Nanobody variants against a bacterial HicB family protein

Let us begin with the surface our nanobody covers. The target, a bacterial HicB family protein, presents a helix, some strands and their adjoining loops, with hydrophobic and charged side chains spread across them.

Here is the target: MNNVIEIDGHKAVVSLDPDIGLLRGEFLGLNGGADFYGESIDALRKEGATSLAVFLDMCAEKGIAPYREFSGKFNLRLDPKLHEAAVIAARAEDKSLNEWITDVIAEAAER

And here is the starting nanobody: QVQLVESGGGLVQAGGSLRLSCAASGSRFSIMHMGWYRQAPGKQRELVAAIFRSGGTKYADSVKGRFTISRGNAKNTVYLQMNSLSVEDTAVYYCAAALFLSGGGSFSSENFDYWGQGTQVTVSS

Predicted structure:
């Protein structure tokens, strides 16, 4: 069951916005927000195409990379007990903490 | 840069009507989402009405049926028709514009990048 649509080669998550009473789309992977709204899937697709084009034009005008870039590095803040549990689990599998976390993330992101 | 200038505020008797206008400068009006916010003394700024670039609208519950937002793209102007005014409608009314909407609660004031100076509306009983 998927609430994802594709607009001009870009994936967007669709949801109902109960406060507005419209369908809402949110693009995945953009370097910024370009959310869009419509009364139907057809209206949502049309507005999504417009929102995307405006976003890309603004990025080009300002010299901003339009898509999120991921270095593979980030900071993580954990509850100290959870941090300890992760270290222990990694050592039990003969893995560095980084390697163990990478494997956990890969498994979770697959399904 | 977008500049927004409100007009049409003033003193009106309860039960009366006013029409606010917000003229926008710049070439980006047709791609902007527009909104009217108000702030009464001692209260937080609150959404009154908003209109998407595509023409869809949202209203605060307290003004539904009494207020109508509209836009004239040829004149780069957004309007707020206010009918059946009561003393609770007394506030400074601000025009606001957003190029992008993001996050849940898309018409929260944090999403609006451009604001007018405001126009006072006073409703006397």
């Amino acid at each position: 069951m998927n609430n994802v649509i594709e607009i001009d080669g870009h994936k967007a998550v669709v949801s109902l916005d109960p406060d507005i009473g419209l369908l809402r789309g949110e693009f995945l992977g953009l370097n910024g927000g370009a959310d869009f709204y419509g009364e139907s899937i057809d209206a949502l697709r049309k507005e999504g195409a417009t929102s995307l084009a405006v976003f890309l034009d603004m990025c080009a005008e300002k010299g901003i990379a339009p898509y999120r870039e991921f270095s593979g590095k980030f900071n993580l803040r954990l509850d100290p007990k959870l941090h300890e549990a992760a270290v222990i689990a990694a050592r039990a599998e003969d893995k560095s903490l980084n390697e163990w976390i990478t494997d956990v993330i890969a498994e979770a992101a697959e399904r | 840069q977008v500049q927004l200038v409100e007009s049409g505020g003033g003193l009106v008797q309860a039960g009366g009507s006013l029409r606010l206008s917000c003229a926008a400068s710049g070439s980006r009006f047709s791609i902007m989402h527009m909104g009217w916010y108000r702030q009464a003394p001692g209260k937080q700024r609150e959404l009154v009405a908003a209109i998407f670039r595509s023409g869809g609208t949202k209203y605060a519950d307290s003004v539904k049926g009494r207020f109508t937002i509209s836009r004239g793209n040829a004149k780069n102007t957004v309007y707020l028709q206010m009918n059946s005014l009561s003393v609770e409608d007394t506030a400074v009314y601000y025009c606001a514009a957003a190029l992008f909407l993001s996050g849940g609660g898309s018409f929260s004031s944090e999403n609006f990048d451009y604001w007018g100076q405001g126009t006072q509306v006073t409703v006397s009983s």

Every structure and outcome here comes from computation, not measurement. Residues are numbered sequentially along each chain, not by an antibody scheme. Each trial modifies the baseline, our best design so far, and the replacements lie in the nanobody's binding loops, the CDRs.

1. We start in CDR3 with G103E, G104Q and S106K. The G103 backbone hydrogen-bonds to target R24 and D35, G104 grazes target R24, and S106 rests against target Y37 and hydrogen-bonds to it. The variant ranks lower. It cannot be placed reliably on the target; larger side chains may crowd this flexible turn, but we cannot single one out.

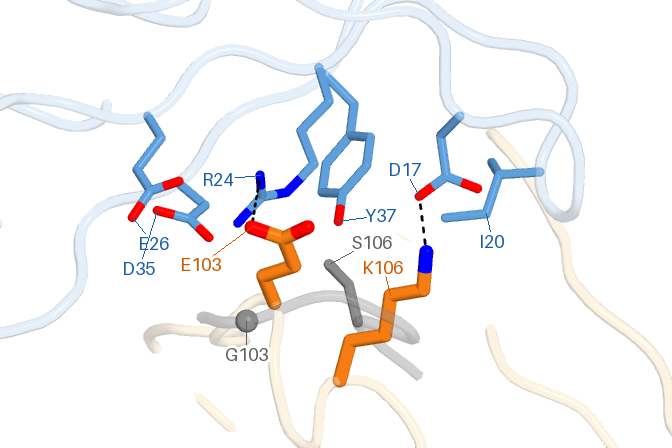
G103E and S106K near target R24, D35 and Y37, with old side chains gray, new ones orange and target residues blue. Here and below, any dashes link polar atoms that lie close in one sampled model; the text counts only contacts that most of the models share.

2. G56I adds a side chain in CDR2, where glycine makes no lasting contact. This is predicted to stabilize the complex, and it becomes the baseline. The isoleucine lies against target L22 and E39, probably burying nonpolar surface that glycine leaves uncovered.

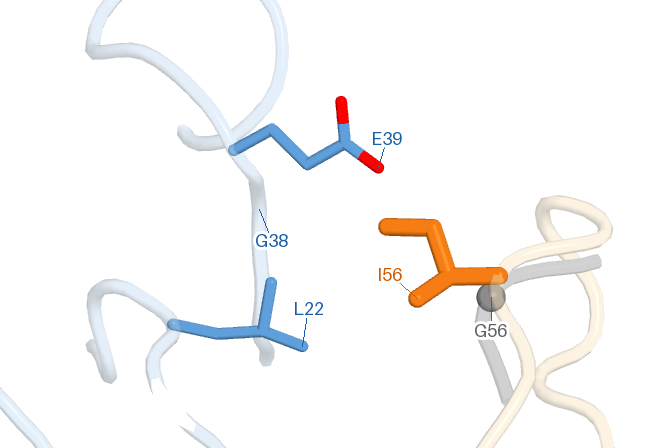
G56I beside target L22, G38 and E39.

3. Now consider L101R in CDR3. The leucine leans on target Y37 and shares a backbone hydrogen bond with target D35. The replacement is predicted to be damaging. No dependable pose emerges, though a long, charged side chain may fit poorly where the two backbones meet.

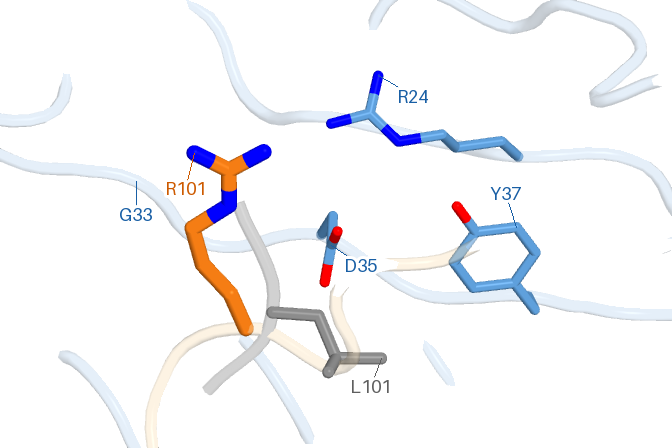
L101R with target R24, G33, D35 and Y37.

4. F52P, R53K and I56V change CDR2 together. F52 touches target I20, L22 and Y37, R53 forms a salt bridge with target E47, and I56 meets target L22 and E39. We get a predicted loss, with the binding geometry uncertain. Proline removes a ring and constrains the backbone, while the other replacements shorten side chains; any could contribute.

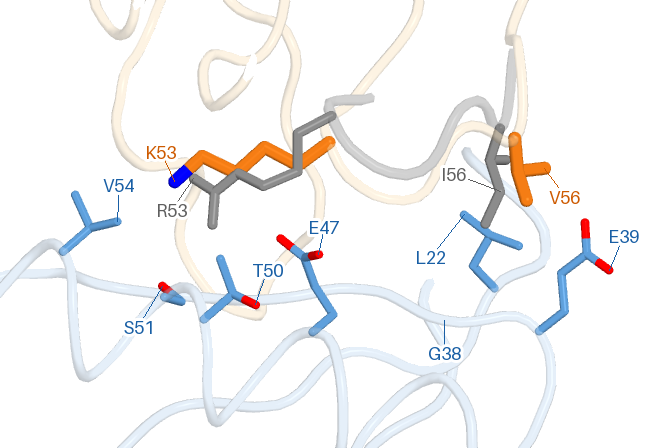
R53K and I56V, laid onto the baseline pose, near target L22, E39 and E47.

5. F100E puts an acid in CDR3, where the ring sits against V54, F55 and M58 of the target helix. It is predicted to be tolerated, ranking about level, so the baseline stays. Glutamate contacts target A34, V54 and F55 and hydrogen-bonds to target S51 and the F55 backbone, which may compensate for the missing ring.

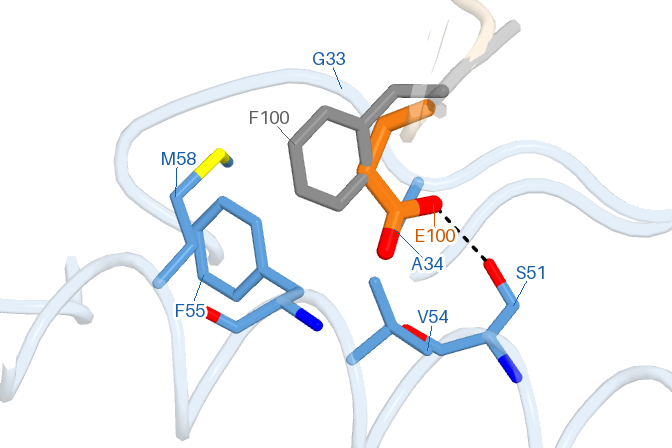
F100E among target A34, S51, V54, F55 and M58.

6. With R53L, we replace only the CDR2 arginine that lies against target E47 and pairs with its charge. The variant ranks far lower. We have no trustworthy pose, but leucine cannot form a salt bridge, a likely cost.

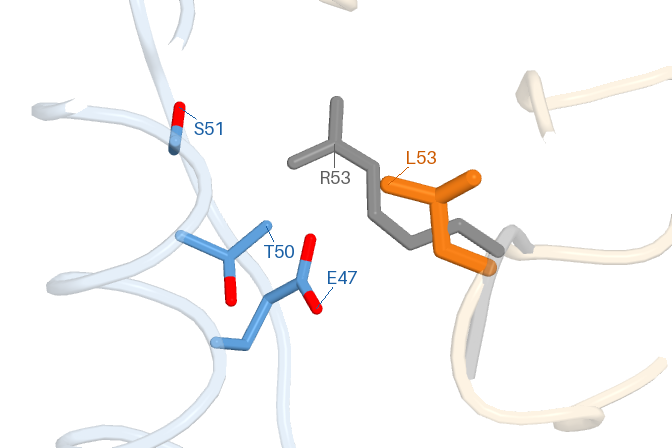
R53L, laid onto the baseline pose, beside target E47, T50 and S51.

7. F107L exchanges the CDR3 ring touching target I20 for a smaller, branched side chain. The predicted gain is large, and we carry it forward. Leucine still touches I20. Elsewhere, binder S54 meets target E47, and binder K58 reaches target L22 and hydrogen-bonds to the I20 backbone. Binder R53 loses its packing against E47, and binder L101 its backbone bond to target D35. Perhaps leucine lets the loops settle better.

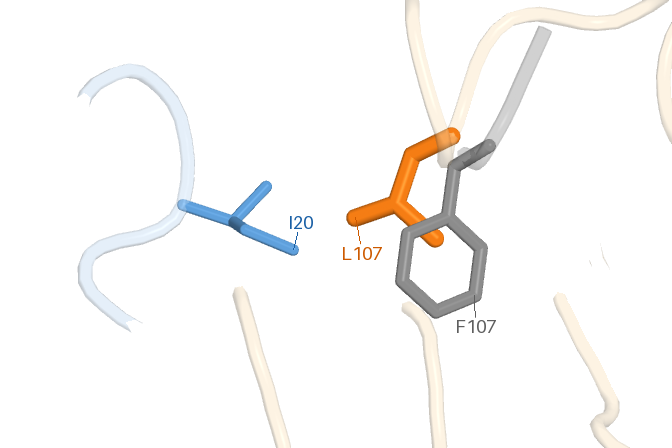
F107L next to target I20.

8. R53Q offers a neutral amide in place of the CDR2 charge paired with target E47. This variant is predicted to bind much more weakly. Glutamine touches target F36 and hydrogen-bonds to target E47 and the Y37 backbone, but the nanobody shifts, breaking the salt bridge between its R28 and target E61. Hydrogen bonding apparently cannot stand in for arginine's charge and reach.

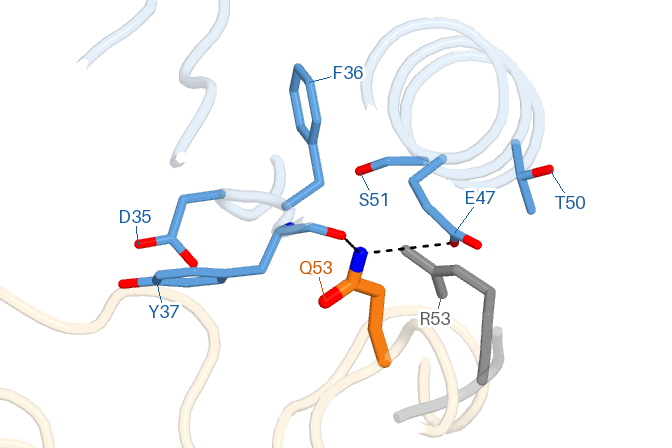
R53Q with target F36, Y37 and E47.

9. I31L, S54V and G105D change CDR1, CDR2 and CDR3 respectively. I31 contacts target V54, binder S54 contacts target E47, and G105 has no regular partner. The result is a large predicted loss. L31 keeps its contact, the new valine only brushes E47, and D105 remains unengaged, while binder F52 and K58 both leave target L22. A displaced CDR2 may be responsible, but no replacement is isolated.

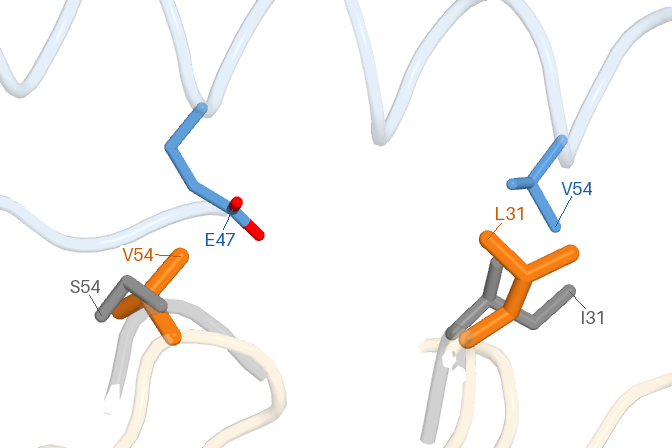
I31L and S54V with target V54 and E47.

10. L107V shortens the CDR3 side chain resting on target I20. It is predicted to destabilize the complex. Valine makes no persistent contact and some CDR2 packing disappears, suggesting that this position needs more reach.

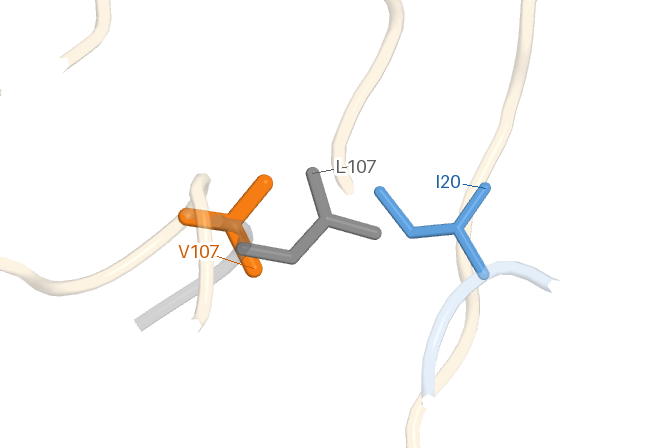
L107V and target I20.

11. Next come F52L, S54V and G105D. In CDR2, F52 lies against target L22 and Y37, and S54 against target E47; G105 in CDR3 has no settled contact. The combination ranks far lower and yields no reliable pose. S54V and G105D recur from trial 9, which makes them suspects without clearing F52L.

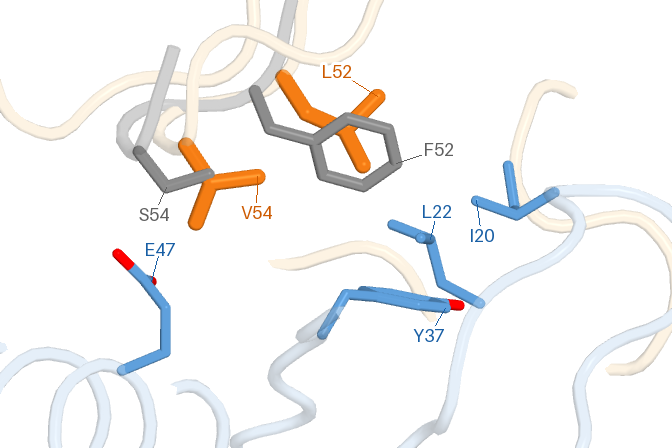
F52L and S54V near target L22, Y37 and E47.

12. R28I and I31L in CDR1 accompany S106A in CDR3. R28 forms a salt bridge with target E61, I31 touches target V54, and S106 hydrogen-bonds to target D17 while contacting Y37. Together they are predicted to be advantageous, giving a new baseline. I28 has no stable partner, while L31 and A106 retain their packing. Binder L99 now meets target V54, and binder S102 and the G104 backbone gain hydrogen bonds to target D35 and R24 respectively. A better-seated CDR3 may outweigh the lost polar contacts, though the credit belongs to the set.

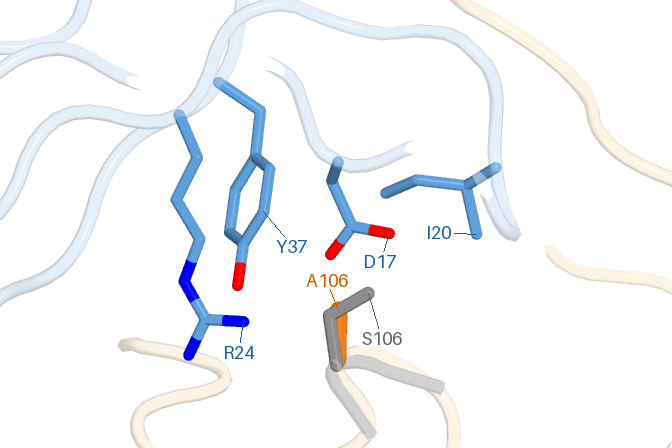
S106A among target D17, I20, R24 and Y37.

13. Take I56T, G104M and L107A. I56 in CDR2 covers target L22 and E39; in CDR3, the G104 backbone bonds to target R24 and L107 touches target I20. The set is predicted to be strongly damaging. Without a credible pose, we can only suspect reduced hydrophobic contact, a less flexible turn, or both.

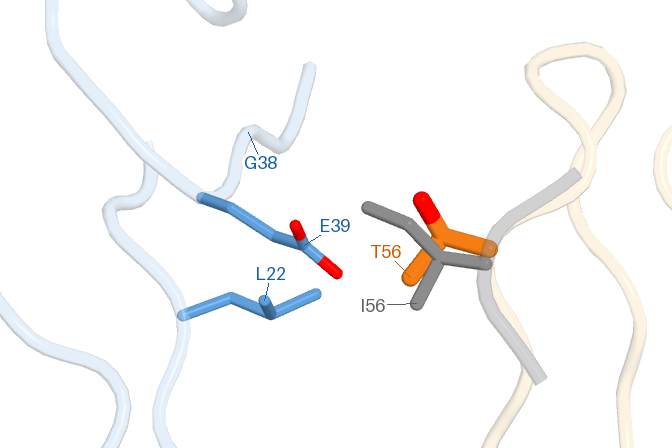
I56T beside target L22, G38 and E39.

14. I56D puts an acid where the CDR2 isoleucine meets target L22 and E39. The variant is predicted to bind more weakly. Aspartate still touches L22, but its negative charge lies close to that of E39, so repulsion is a plausible cause.

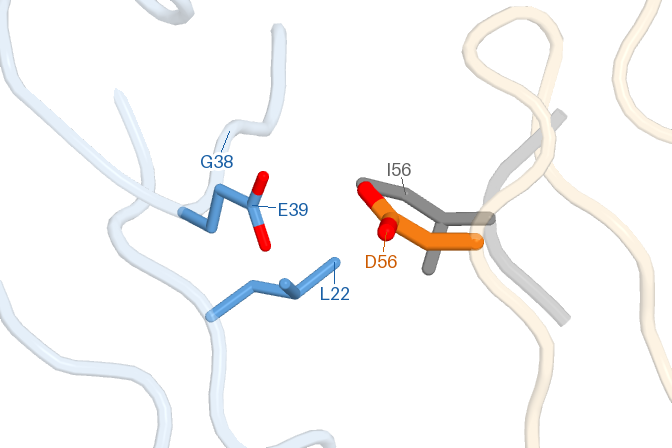
I56D with target L22, G38 and E39.

15. S102N, G103E and G104M rewrite the CDR3 turn. S102 hydrogen-bonds along the backbone of target G33, A34 and D35, and both glycine backbones bond to target R24. The predicted loss is large. N102 keeps those backbone bonds and adds one to R24, but E103 merely skims target R24 and Y37, and M104 rests on target D17 and R24. Losing the glycines' bonds and flexibility may be the cost.

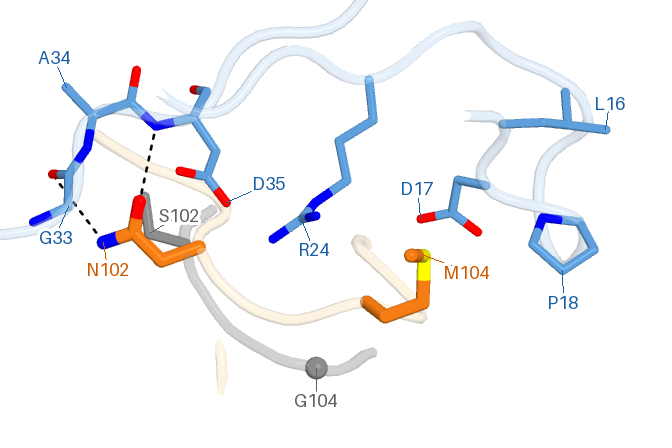
S102N and G104M near target D17, R24, G33, A34 and D35.

16. R53T shortens the CDR2 residue that bridges to target E47 and touches target T50. It ranks far lower. Threonine hydrogen-bonds to E47, but the pose moves, and binder L99 and F100 lose contacts on the target helix. As with glutamine, a neutral side chain seems unable to hold the nanobody in position.

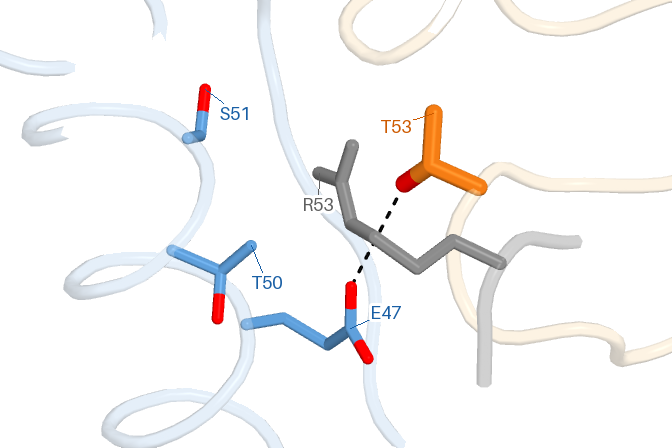
R53T beside target E47, T50 and S51.

17. F100H puts a smaller, more polar ring where CDR3 contacts target A34, V54, F55 and M58. This is predicted to destabilize the complex. Histidine keeps the helix contacts but loses A34, and neighboring hydrogen bonds rearrange. Since glutamate is tolerated on an earlier baseline, polarity alone is no explanation, and the contacts leave the cause unclear.

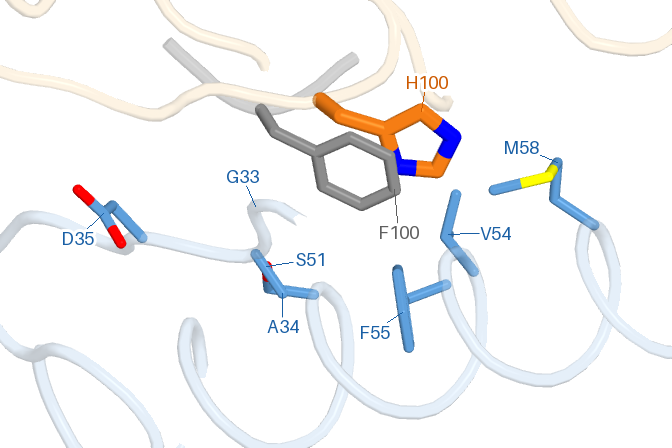
F100H among target A34, V54, F55 and M58.

The best design overall is that of trial 12. It carries R28I, I31L, G56I, S106A and F107L, ranks far higher than the start, and has a confidently predicted interface.

Its sequence is: QVQLVESGGGLVQAGGSLRLSCAASGSIFSLMHMGWYRQAPGKQRELVAAIFRSGITKYADSVKGRFTISRGNAKNTVYLQMNSLSVEDTAVYYCAAALFLSGGGALSSENFDYWGQGTQVTVSS

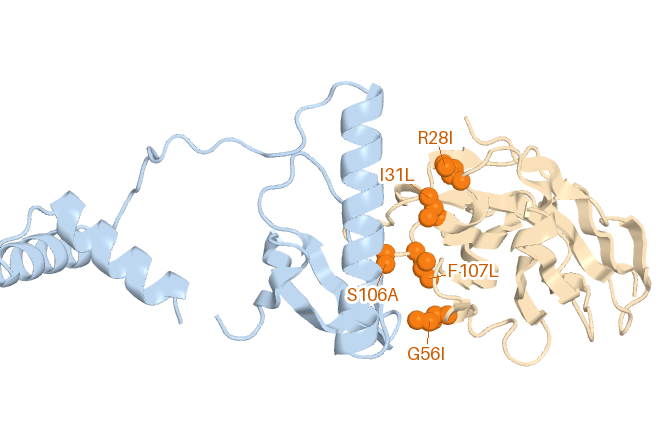
The whole final complex, with the target pale blue, the binder pale orange and side chains that differ from the start as orange spheres.

So what does this target want? The predictions most clearly favor arginine at binder position 53, paired with target E47. They also favor medium-sized hydrophobic side chains: isoleucine at 56 against target L22 and E39, and leucine at 107 against target I20, where both phenylalanine and valine rank lower.

Around these, the best model has binder F52 and L101 on target Y37, and binder L31, L99 and F100 on the target helix, although position 100 need not be aromatic. A compact turn of binder S102, G103 and G104 hydrogen-bonds to target R24 and the G33 to D35 loop. Support for that turn, and for binder F52 and S54, comes only from combined replacements.

The predictions argue against neutral residues at binder position 53, an acid at 56, histidine at 100, arginine at 101, and loading the glycine-rich turn with large side chains.